# Reading a Binder Interface on Coproporphyrinogen III Oxidase

The target is coproporphyrinogen III oxidase from Maritimibacter, in a sequence that may be only one domain of the protein. Enzymes of this name work in heme biosynthesis. Every structure and every outcome here is computed by a prediction model; none is measured in a laboratory.

Target sequence: MNHSRRILAATAALAAATSMSGCALFGIGPDGSTADPVATAALAVQTRDDFNALASVDSTLPTSGEANYSGFMAGVVKDTQFTGGNPTQIGRMLVGDANFEVAFMASDVDFSGTVSNILAKDETDQNEFYIALTSGTAADVQALLETYDGTSGELTFTNGRLDTPVGTTKNITSNVSGTVTHNGDAIEFGGTTRGYFIGANGEGMFVNAETHEGLTIKENGVDRFGDFGIRLVETN

The binder is a minibinder of 79 residues.

Starting design: MSFKERVMKKLREEFPEKSEEALEKMFEEFKKMYKDVTGIEITPDLEDIDADEFDIELLDLLIGQFIYSNNFLKRVFGR

Predicted complex (target, then binder):
Amino acid sequence: MNHSRRILAATAALAAATSMSGCALFGIGPDGSTADPVATAALAVQTRDDFNALASVDSTLPTSGEANYSGFMAGVVKDTQFTGGNPTQIGRMLVGDANFEVAFMASDVDFSGTVSNILAKDETDQNEFYIALTSGTAADVQALLETYDGTSGELTFTNGRLDTPVGTTKNITSNVSGTVTHNGDAIEFGGTTRGYFIGANGEGMFVNAETHEGLTIKENGVDRFGDFGIRLVETN
Amino acid sequence: MSFKERVMKKLREEFPEKSEEALEKMFEEFKKMYKDVTGIEITPDLEDIDADEFDIELLDLLIGQFIYSNNFLKRVFGR
């Protein structure tokens, strides 16, 4: 039943997705897939709203205890081909669910997490997601993510800590690793992330990685430019 | 001002938080985009050629569009 639905739903129920994108695949992933465009869209929009309501940087962090944070990742693996008079960067978009855990200490943090349920769309204009998320509703984001494919694999974040004694603010760093498989392509992530807490009590987390700044992305063993951002809010 | 200096100046203005090493990597990406759009490979010798030897209006347009394409995180997340 679930196997029939994931294949047939992509082919039969999402024939409109094929006509819109020229792709035969549907936006609903297979049984056991990481794909869930409804849940991911709702999470992204809720995180956008909650994160945007938080105060700016310079959080006063707890000095003990643990907290869970949830939110979303959005990123791009770039293909430098341009088309038309507006050279929009075409690439592979990735959108997934982020779940992090933070242990607070007197002068540091120890955090880790994952990005899972990753949806991807190759050969696409990154502005489509930007527009849907910044000005759209959960339904608008869902409609876009329903054109994405399911993937396998997760990103893992380890060695999360405060970035001291480098600056006067409480920045964070971590390491990312993992391979996302999308339509037979292996997308391997590795390297370092940077970010910080926001909100008066550190209610939000901001984690970025860029190939310009210590991230490595390999598509089938070939280095690619790209980046991702993660926004998270405390769930407890 | 050379081709590279013109591009790097605008990158520094737009991304003041990035290290010089990061901006140099962005310049490498820009050269690839420039080649894909114009067909012109910017070799190390061409990086140092006065920007006036190029189509300045096209160069500035492409720099602006490159910067726009690399502001995804700021546009989506405000940072």

## The site and the two helices that meet it

The target's site mixes greasy and charged ground. Strand residues Ala74, Val76, Met93 and Phe206 and helix residues Phe129, Tyr130 and Leu133 offer hydrophobic surface. Lys78 and Arg231 are positive, Glu210 and Asp227 negative, and loop residues His212, Glu213 and Phe225 line one edge. The binder meets this surface mainly with its helices 2 and 4.

Each trial edits the template, the best design so far. Edits are carried forward only when the result ranks higher.

## Helix 2 beside His212 and Lys78

What happens when methionine 26 to lysine and glutamate 29 to arginine are made together? The pair ranks far lower than the template, and the model finds no dependable pose, so new contacts cannot be read. In the template, Met26 lies against the target's His212, while Glu29 forms a salt bridge with Lys78, hydrogen-bonds to His212 and touches Phe225. Arginine at 29 would probably repel Lys78, though the pair cannot show how much each edit matters.

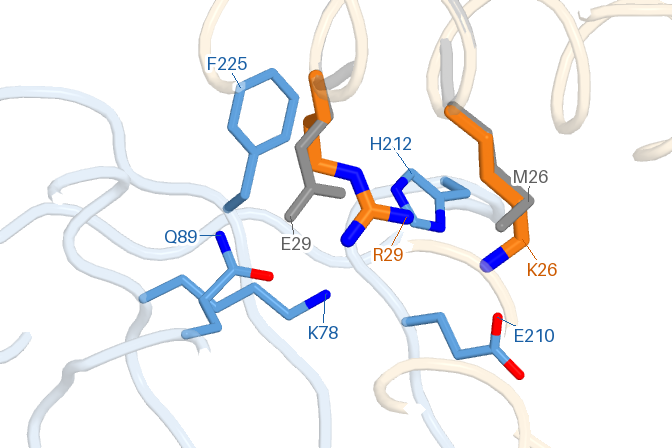
Glutamate 29 to arginine and methionine 26 to lysine, laid onto the earlier design's pose, near target Lys78, Glu210, His212 and Phe225; old side chains gray, new orange, target blue. Each close-up shows one of several predicted models, with close polar atoms joined by dashes; the text follows the consensus of the predictions, so the two can differ.

What if methionine 26 to valine is the only edit? It is predicted to impair binding severely, again without a pose to trust. The template's Met26 rests on His212. Valine is also hydrophobic but shorter, so it may cover less of that residue.

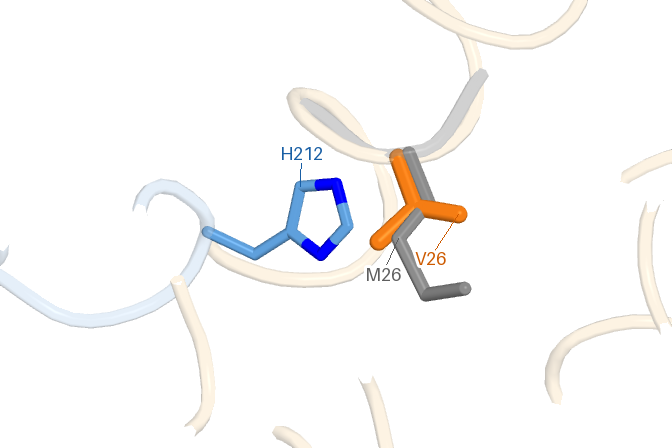
Methionine 26 to valine, laid onto the earlier design's pose, with target His212.

How does the helix take glutamate 29 to methionine with lysine 32 to serine? This trial ranks far lower, and its pose is too uncertain to interpret. At stake are Glu29's links to Lys78, His212 and Phe225, and Lys32's contact with the target's Thr80. Methionine has no charge to pair with Lys78, a plausible reason, but the two edits are not separated.

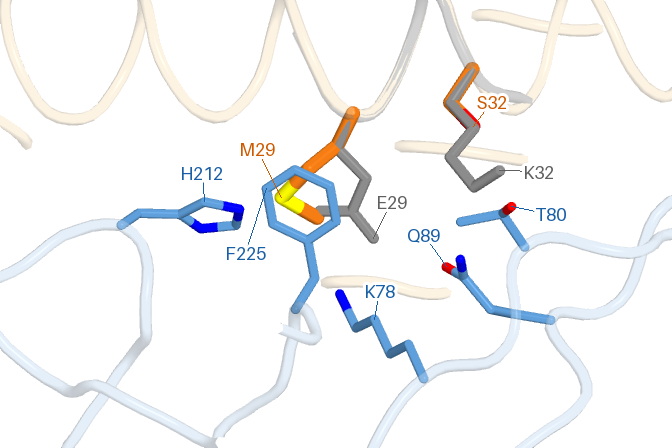
Glutamate 29 to methionine and lysine 32 to serine, laid onto the earlier design's pose, near target Lys78, Thr80, His212 and Phe225.

## Helix 2 and helix 4 edited together

Can lysine 25 to aspartate, methionine 26 to asparagine and valine 76 to tyrosine work as a set? They are expected to reduce affinity greatly, and no reliable pose emerges. In the template, Lys25 and Met26 both lie on His212, and Val76, on helix 4, rests on the target's Tyr130. Asparagine is more polar than methionine and may suit its spot less well, but three edits at once leave the blame shared.

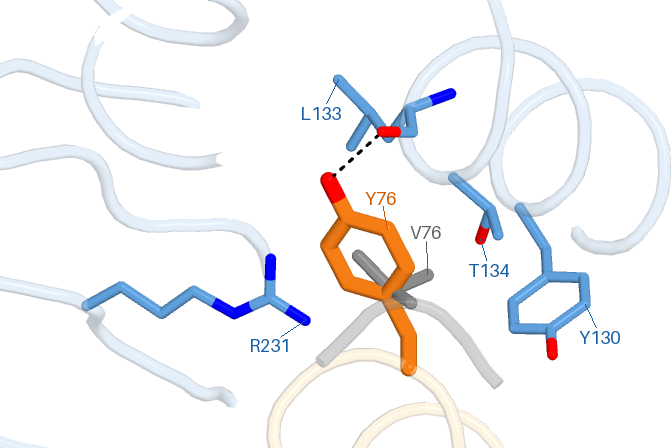
Valine 76 to tyrosine, with target Tyr130, Leu133, Thr134 and Arg231.

What do two modest changes do, glutamate 29 to aspartate and phenylalanine 72 to tyrosine? Together they rank far lower, with no settled pose. Aspartate keeps the charge that pairs with Lys78 but is shorter; tyrosine keeps the ring of Phe72, which sits on the target's Ala74 and Met93, but adds a polar hydroxyl. Either difference could matter, and the trial cannot choose.

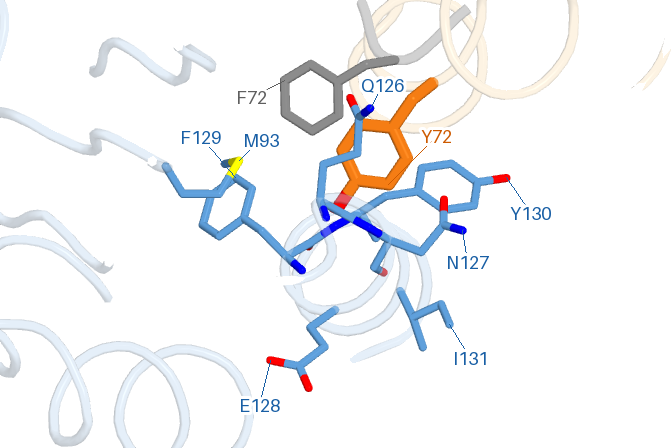
Phenylalanine 72 to tyrosine, laid onto the earlier design's pose, near target Met93, Gln126, Asn127, Phe129 and Tyr130.

Is glutamate 29 to arginine tolerated when made alone? It is predicted to impair binding by a large margin, and the model cannot place the complex with confidence. The salt bridge to Lys78 is the contact most clearly at risk, since arginine carries the same charge as that lysine. This one edit is enough to spoil the prediction.

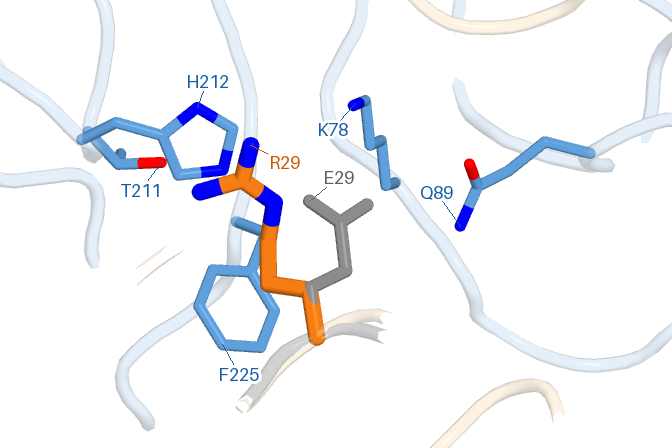
Glutamate 29 to arginine, laid onto the earlier design's pose, near target Lys78, His212 and Phe225.

And if glutamate 29 to tyrosine puts an aromatic ring there? It, too, ranks far lower, and its pose is unreliable. Glu29 touches Phe225, which a ring might also do, yet tyrosine has no negative charge to offer Lys78. That loss is the likeliest reason.

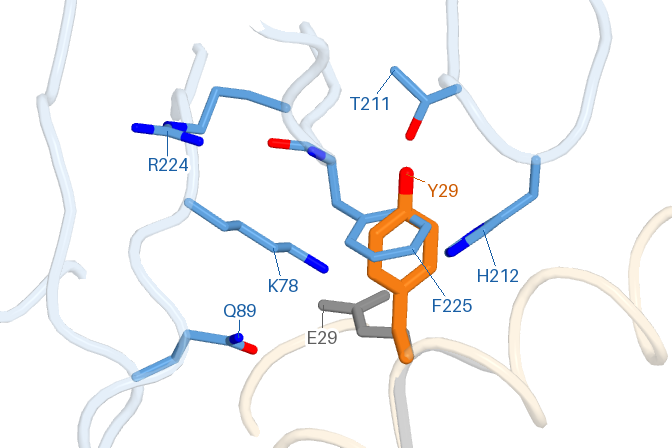
Glutamate 29 to tyrosine, laid onto the earlier design's pose, near target Lys78, His212, Arg224 and Phe225.

What follows from lysine 18 to leucine, glutamate 29 to lysine and leucine 73 to phenylalanine? The trio is expected to reduce affinity sharply, and again no pose can be trusted. The template pairs Lys18 with the target's Glu210 and Glu29 with Lys78, while Leu73 rests on Asn208 and Phe228. Two salt bridges are put at risk at once, which may explain much of the drop, though no edit is isolated.

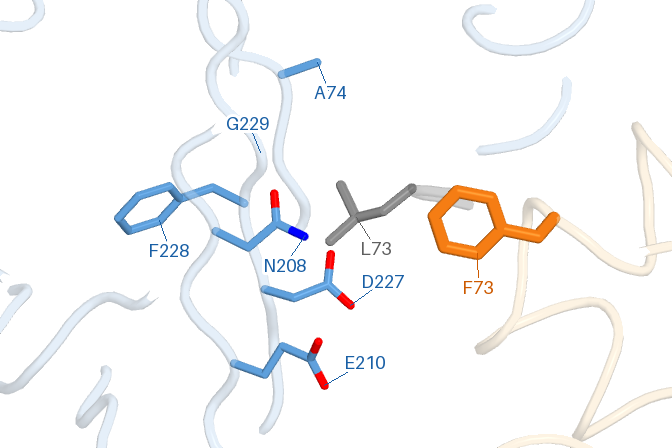
Leucine 73 to phenylalanine, laid onto the earlier design's pose, near target Asn208, Glu210, Asp227 and Phe228.

## The tail loop and the outer helix faces

At the binder's last residue, what does arginine 79 to methionine do? It ranks higher and becomes the new template. Arg79 hydrogen-bonds to the target's Tyr196 and touches Tyr196 and Phe206; Met79 gives up Tyr196, keeps Phe206 and adds Asn208. A hydrophobic side chain plausibly suits Phe206.

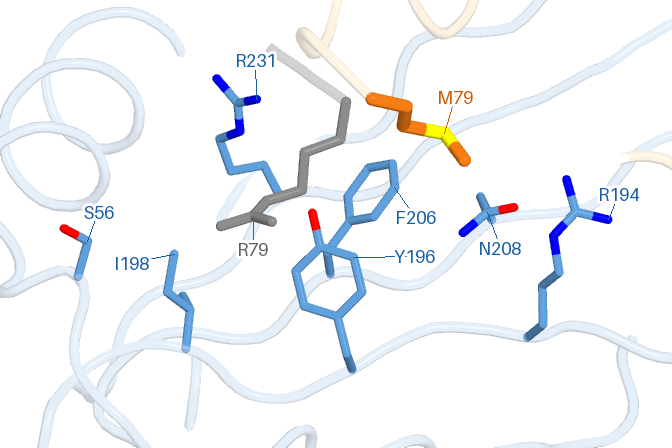
Arginine 79 to methionine, near target Tyr196, Phe206, Asn208 and Arg231.

What if helix 4 takes glutamine 65 to tryptophan, phenylalanine 66 to leucine and lysine 74 to serine? The set is predicted to improve binding, and all three edits are carried forward. Trp65 still lies on the target's Pro87, as Gln65 did, perhaps with more hydrophobic surface. Residues 66 and 74 have no steady target contact before or after. Elsewhere, Ser69 gains a backbone hydrogen bond to Lys78 and Asn70 one to His212, but the gain belongs to the set.

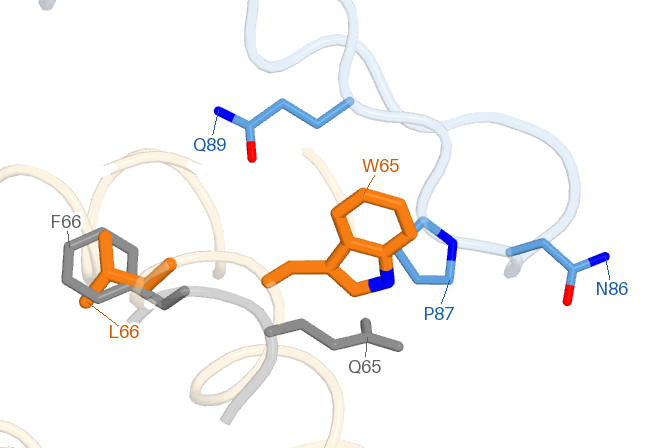
Glutamine 65 to tryptophan and phenylalanine 66 to leucine, near target Asn86, Pro87 and Gln89.

How does the design respond to alanine 22 to proline with asparagine 71 to lysine? It ranks higher, and both edits join the template. Ala22 touches only Glu213, whereas Pro22 reaches His212 as well; residue 71 stays without steady contact. Trp65 also gains Asn86, Phe72 gains Phe129 and Val76 gains Leu133, while Arg75 loses its hydrogen bond to Asn127. Proline's larger side chain may help, but the pair is untested apart.

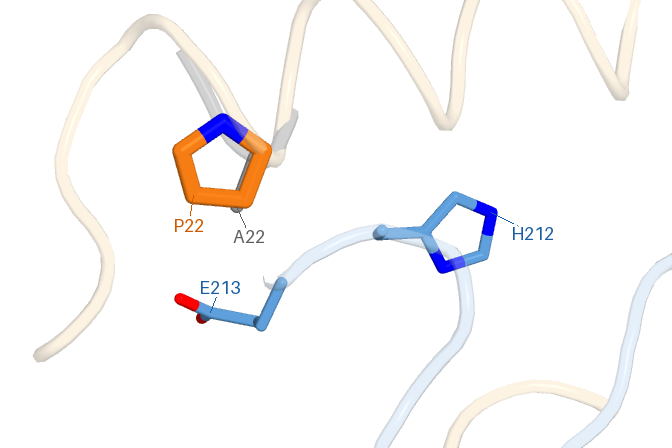
Alanine 22 to proline, near target His212 and Glu213.

## Helix 2's lysines, helix 4's center and the tail

Can the template accept lysine 32 to arginine and leucine 73 to phenylalanine? It ranks far lower with them, though now the contacts can be read. Lys32 lies on Phe225; Arg32 comes close to the target's Arg224, a like charge. Phe73 keeps Asp227 and Phe228 and gains Gly229, but loses Asn208 and Glu210. The larger ring may fit less well, though neither edit is isolated.

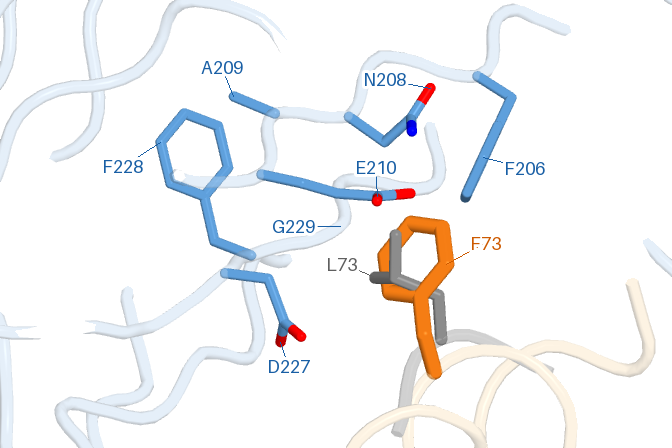
Leucine 73 to phenylalanine, near target Asn208, Glu210, Asp227, Phe228 and Gly229.

What is lost when lysine 25 to threonine meets lysine 32 to glutamine? Almost nothing: the result ranks level with the template, which stays as it is. Thr25 still touches His212, as Lys25 does, while Gln32 loses Phe225. Neither lysine appears to depend on its charge here.

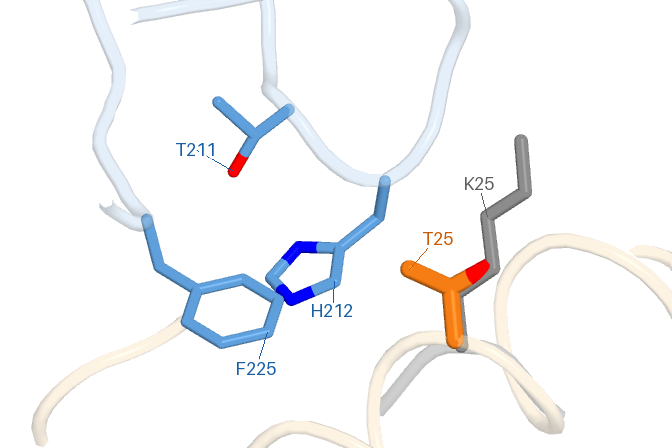
Lysine 25 to threonine, near target Thr211, His212 and Phe225.

What do lysine 25 to leucine and phenylalanine 72 to proline do? They are predicted to impair binding badly, leaving no dependable pose. Lys25 lies on His212, and Phe72 now fills a pocket of Ala74, Gly75, Val76, Met93 and Phe129. Proline tends to disrupt helices and lacks an aromatic ring, so it is the likelier culprit, though not a proven one.

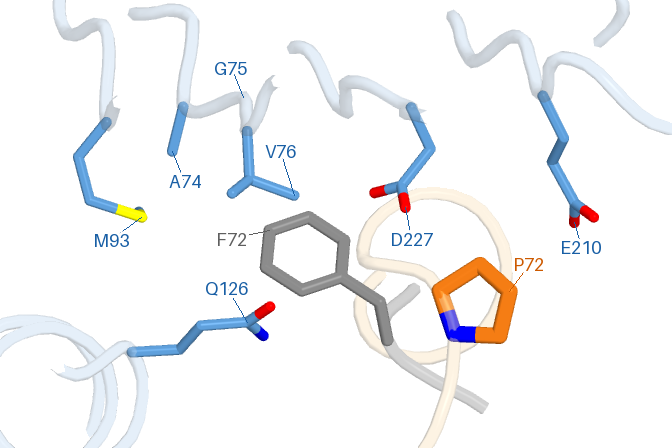
Phenylalanine 72 to proline, near target Ala74, Gly75, Val76 and Met93.

Does methionine 79 to arginine, a return to the original residue, matter in this newer template? It ranks about the same, so methionine stays. Arg79 regains its hydrogen bond to Tyr196, and both side chains touch Tyr196 and Phe206. The contacts do not explain why methionine helped earlier but makes no difference now.

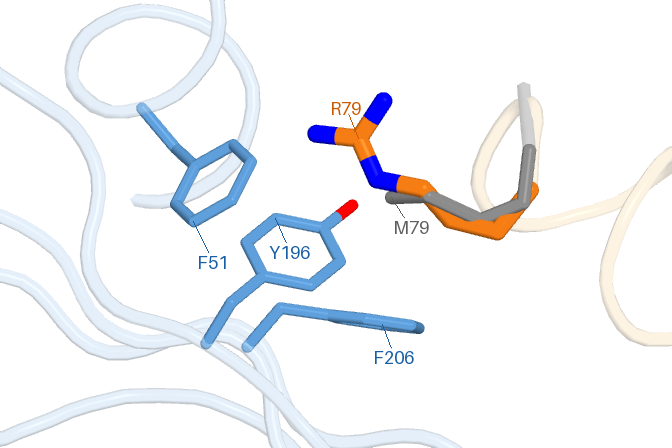
Methionine 79 to arginine, near target Phe51, Tyr196 and Phe206.

## Helix 4 against the strands and Tyr130

What becomes of the interface with proline 22 to alanine and phenylalanine 72 to histidine? The pair is expected to reduce affinity greatly. Ala22 loses His212, and His72 leaves the greasy pocket, hydrogen-bonding instead to Asn127 and Asp227 and touching Tyr130. Histidine's polarity probably suits that pocket poorly, but the proline changes too.

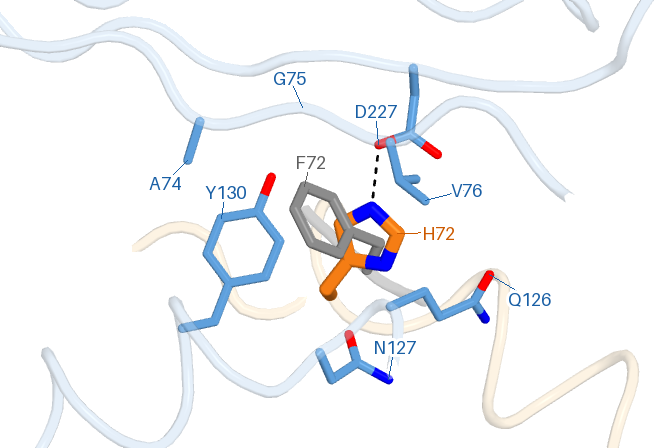
Phenylalanine 72 to histidine, near target Ala74, Val76, Asn127, Tyr130 and Asp227.

Is there room for valine 76 to tryptophan and phenylalanine 77 to tryptophan? The double edit ranks far lower. Trp76 keeps Tyr130 and Leu133 but loses Phe129; Trp77 keeps Phe206 and its backbone hydrogen bond to Arg231 but no longer packs against Ala74, Gly229 or Arg231. Excess bulk is a reasonable suspect, shared between the two.

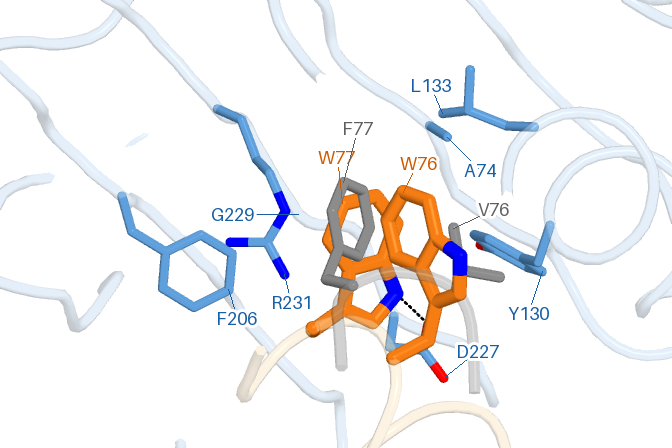
Valine 76 to tryptophan and phenylalanine 77 to tryptophan, near target Ala74, Tyr130, Leu133, Phe206 and Arg231.

How do phenylalanine 72 to isoleucine and arginine 75 to glutamate fare? They rank lower, a plain drop rather than a drastic one, and the whole pose shifts. Ile72 leaves the pocket for Gln126, Asn127 and Tyr130. Glu75 has no steady contact, whereas Arg75 hydrogen-bonds to Gln126 and lies on Tyr130. Isoleucine lacks the ring that fills the pocket, one possible reason among several.

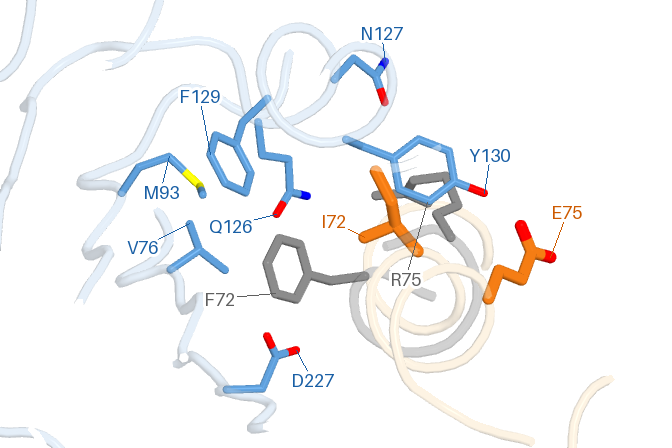
Phenylalanine 72 to isoleucine and arginine 75 to glutamate, near target Val76, Met93, Gln126, Phe129 and Tyr130.

The best design is therefore the template carrying Pro22, Trp65, Leu66, Lys71, Ser74 and Met79. It ranks far higher than the starting design, and its predicted interface is confident.

Final design: MSFKERVMKKLREEFPEKSEEPLEKMFEEFKKMYKDVTGIEITPDLEDIDADEFDIELLDLLIGWLIYSNKFLSRVFGM

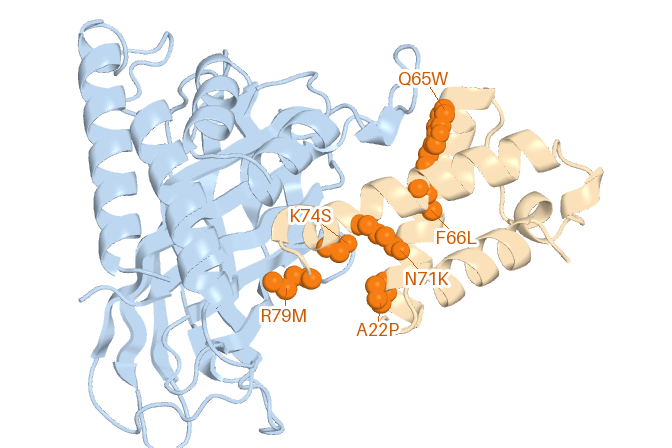
The whole final complex, target pale blue and binder pale orange, with side chains that differ from the start as orange spheres.

## What this target wants from a binder

The predictions favor a glutamate at 29, facing Lys78 and His212. Arginine and tyrosine each fail there alone, and methionine, lysine and even aspartate fail in company. At 26 they favor a long hydrophobic side chain on His212, since valine alone ranks far lower.

On helix 4, they favor phenylalanine at 72, in the pocket of Ala74, Val76, Met93 and Phe129. Tyrosine, proline, histidine and isoleucine all accompany losses, though never alone. Leucine at 73, valine at 76 and phenylalanine at 77 also look best kept, and larger aromatic replacements best avoided, with the same caution. Lys18 beside Glu210 and Arg75 beside Tyr130 were disturbed only within losing groups, so keeping them is prudent rather than proven.

Around this core, tryptophan at 65 and proline at 22 belong to sets that rank higher, without separate proof. Positions 25 and 32 tolerate threonine and glutamine together, and 79 accepts methionine or arginine in the final setting. The predictions favor spending changes at such edges while keeping the charge at 29 and the greasy contacts of helix 4.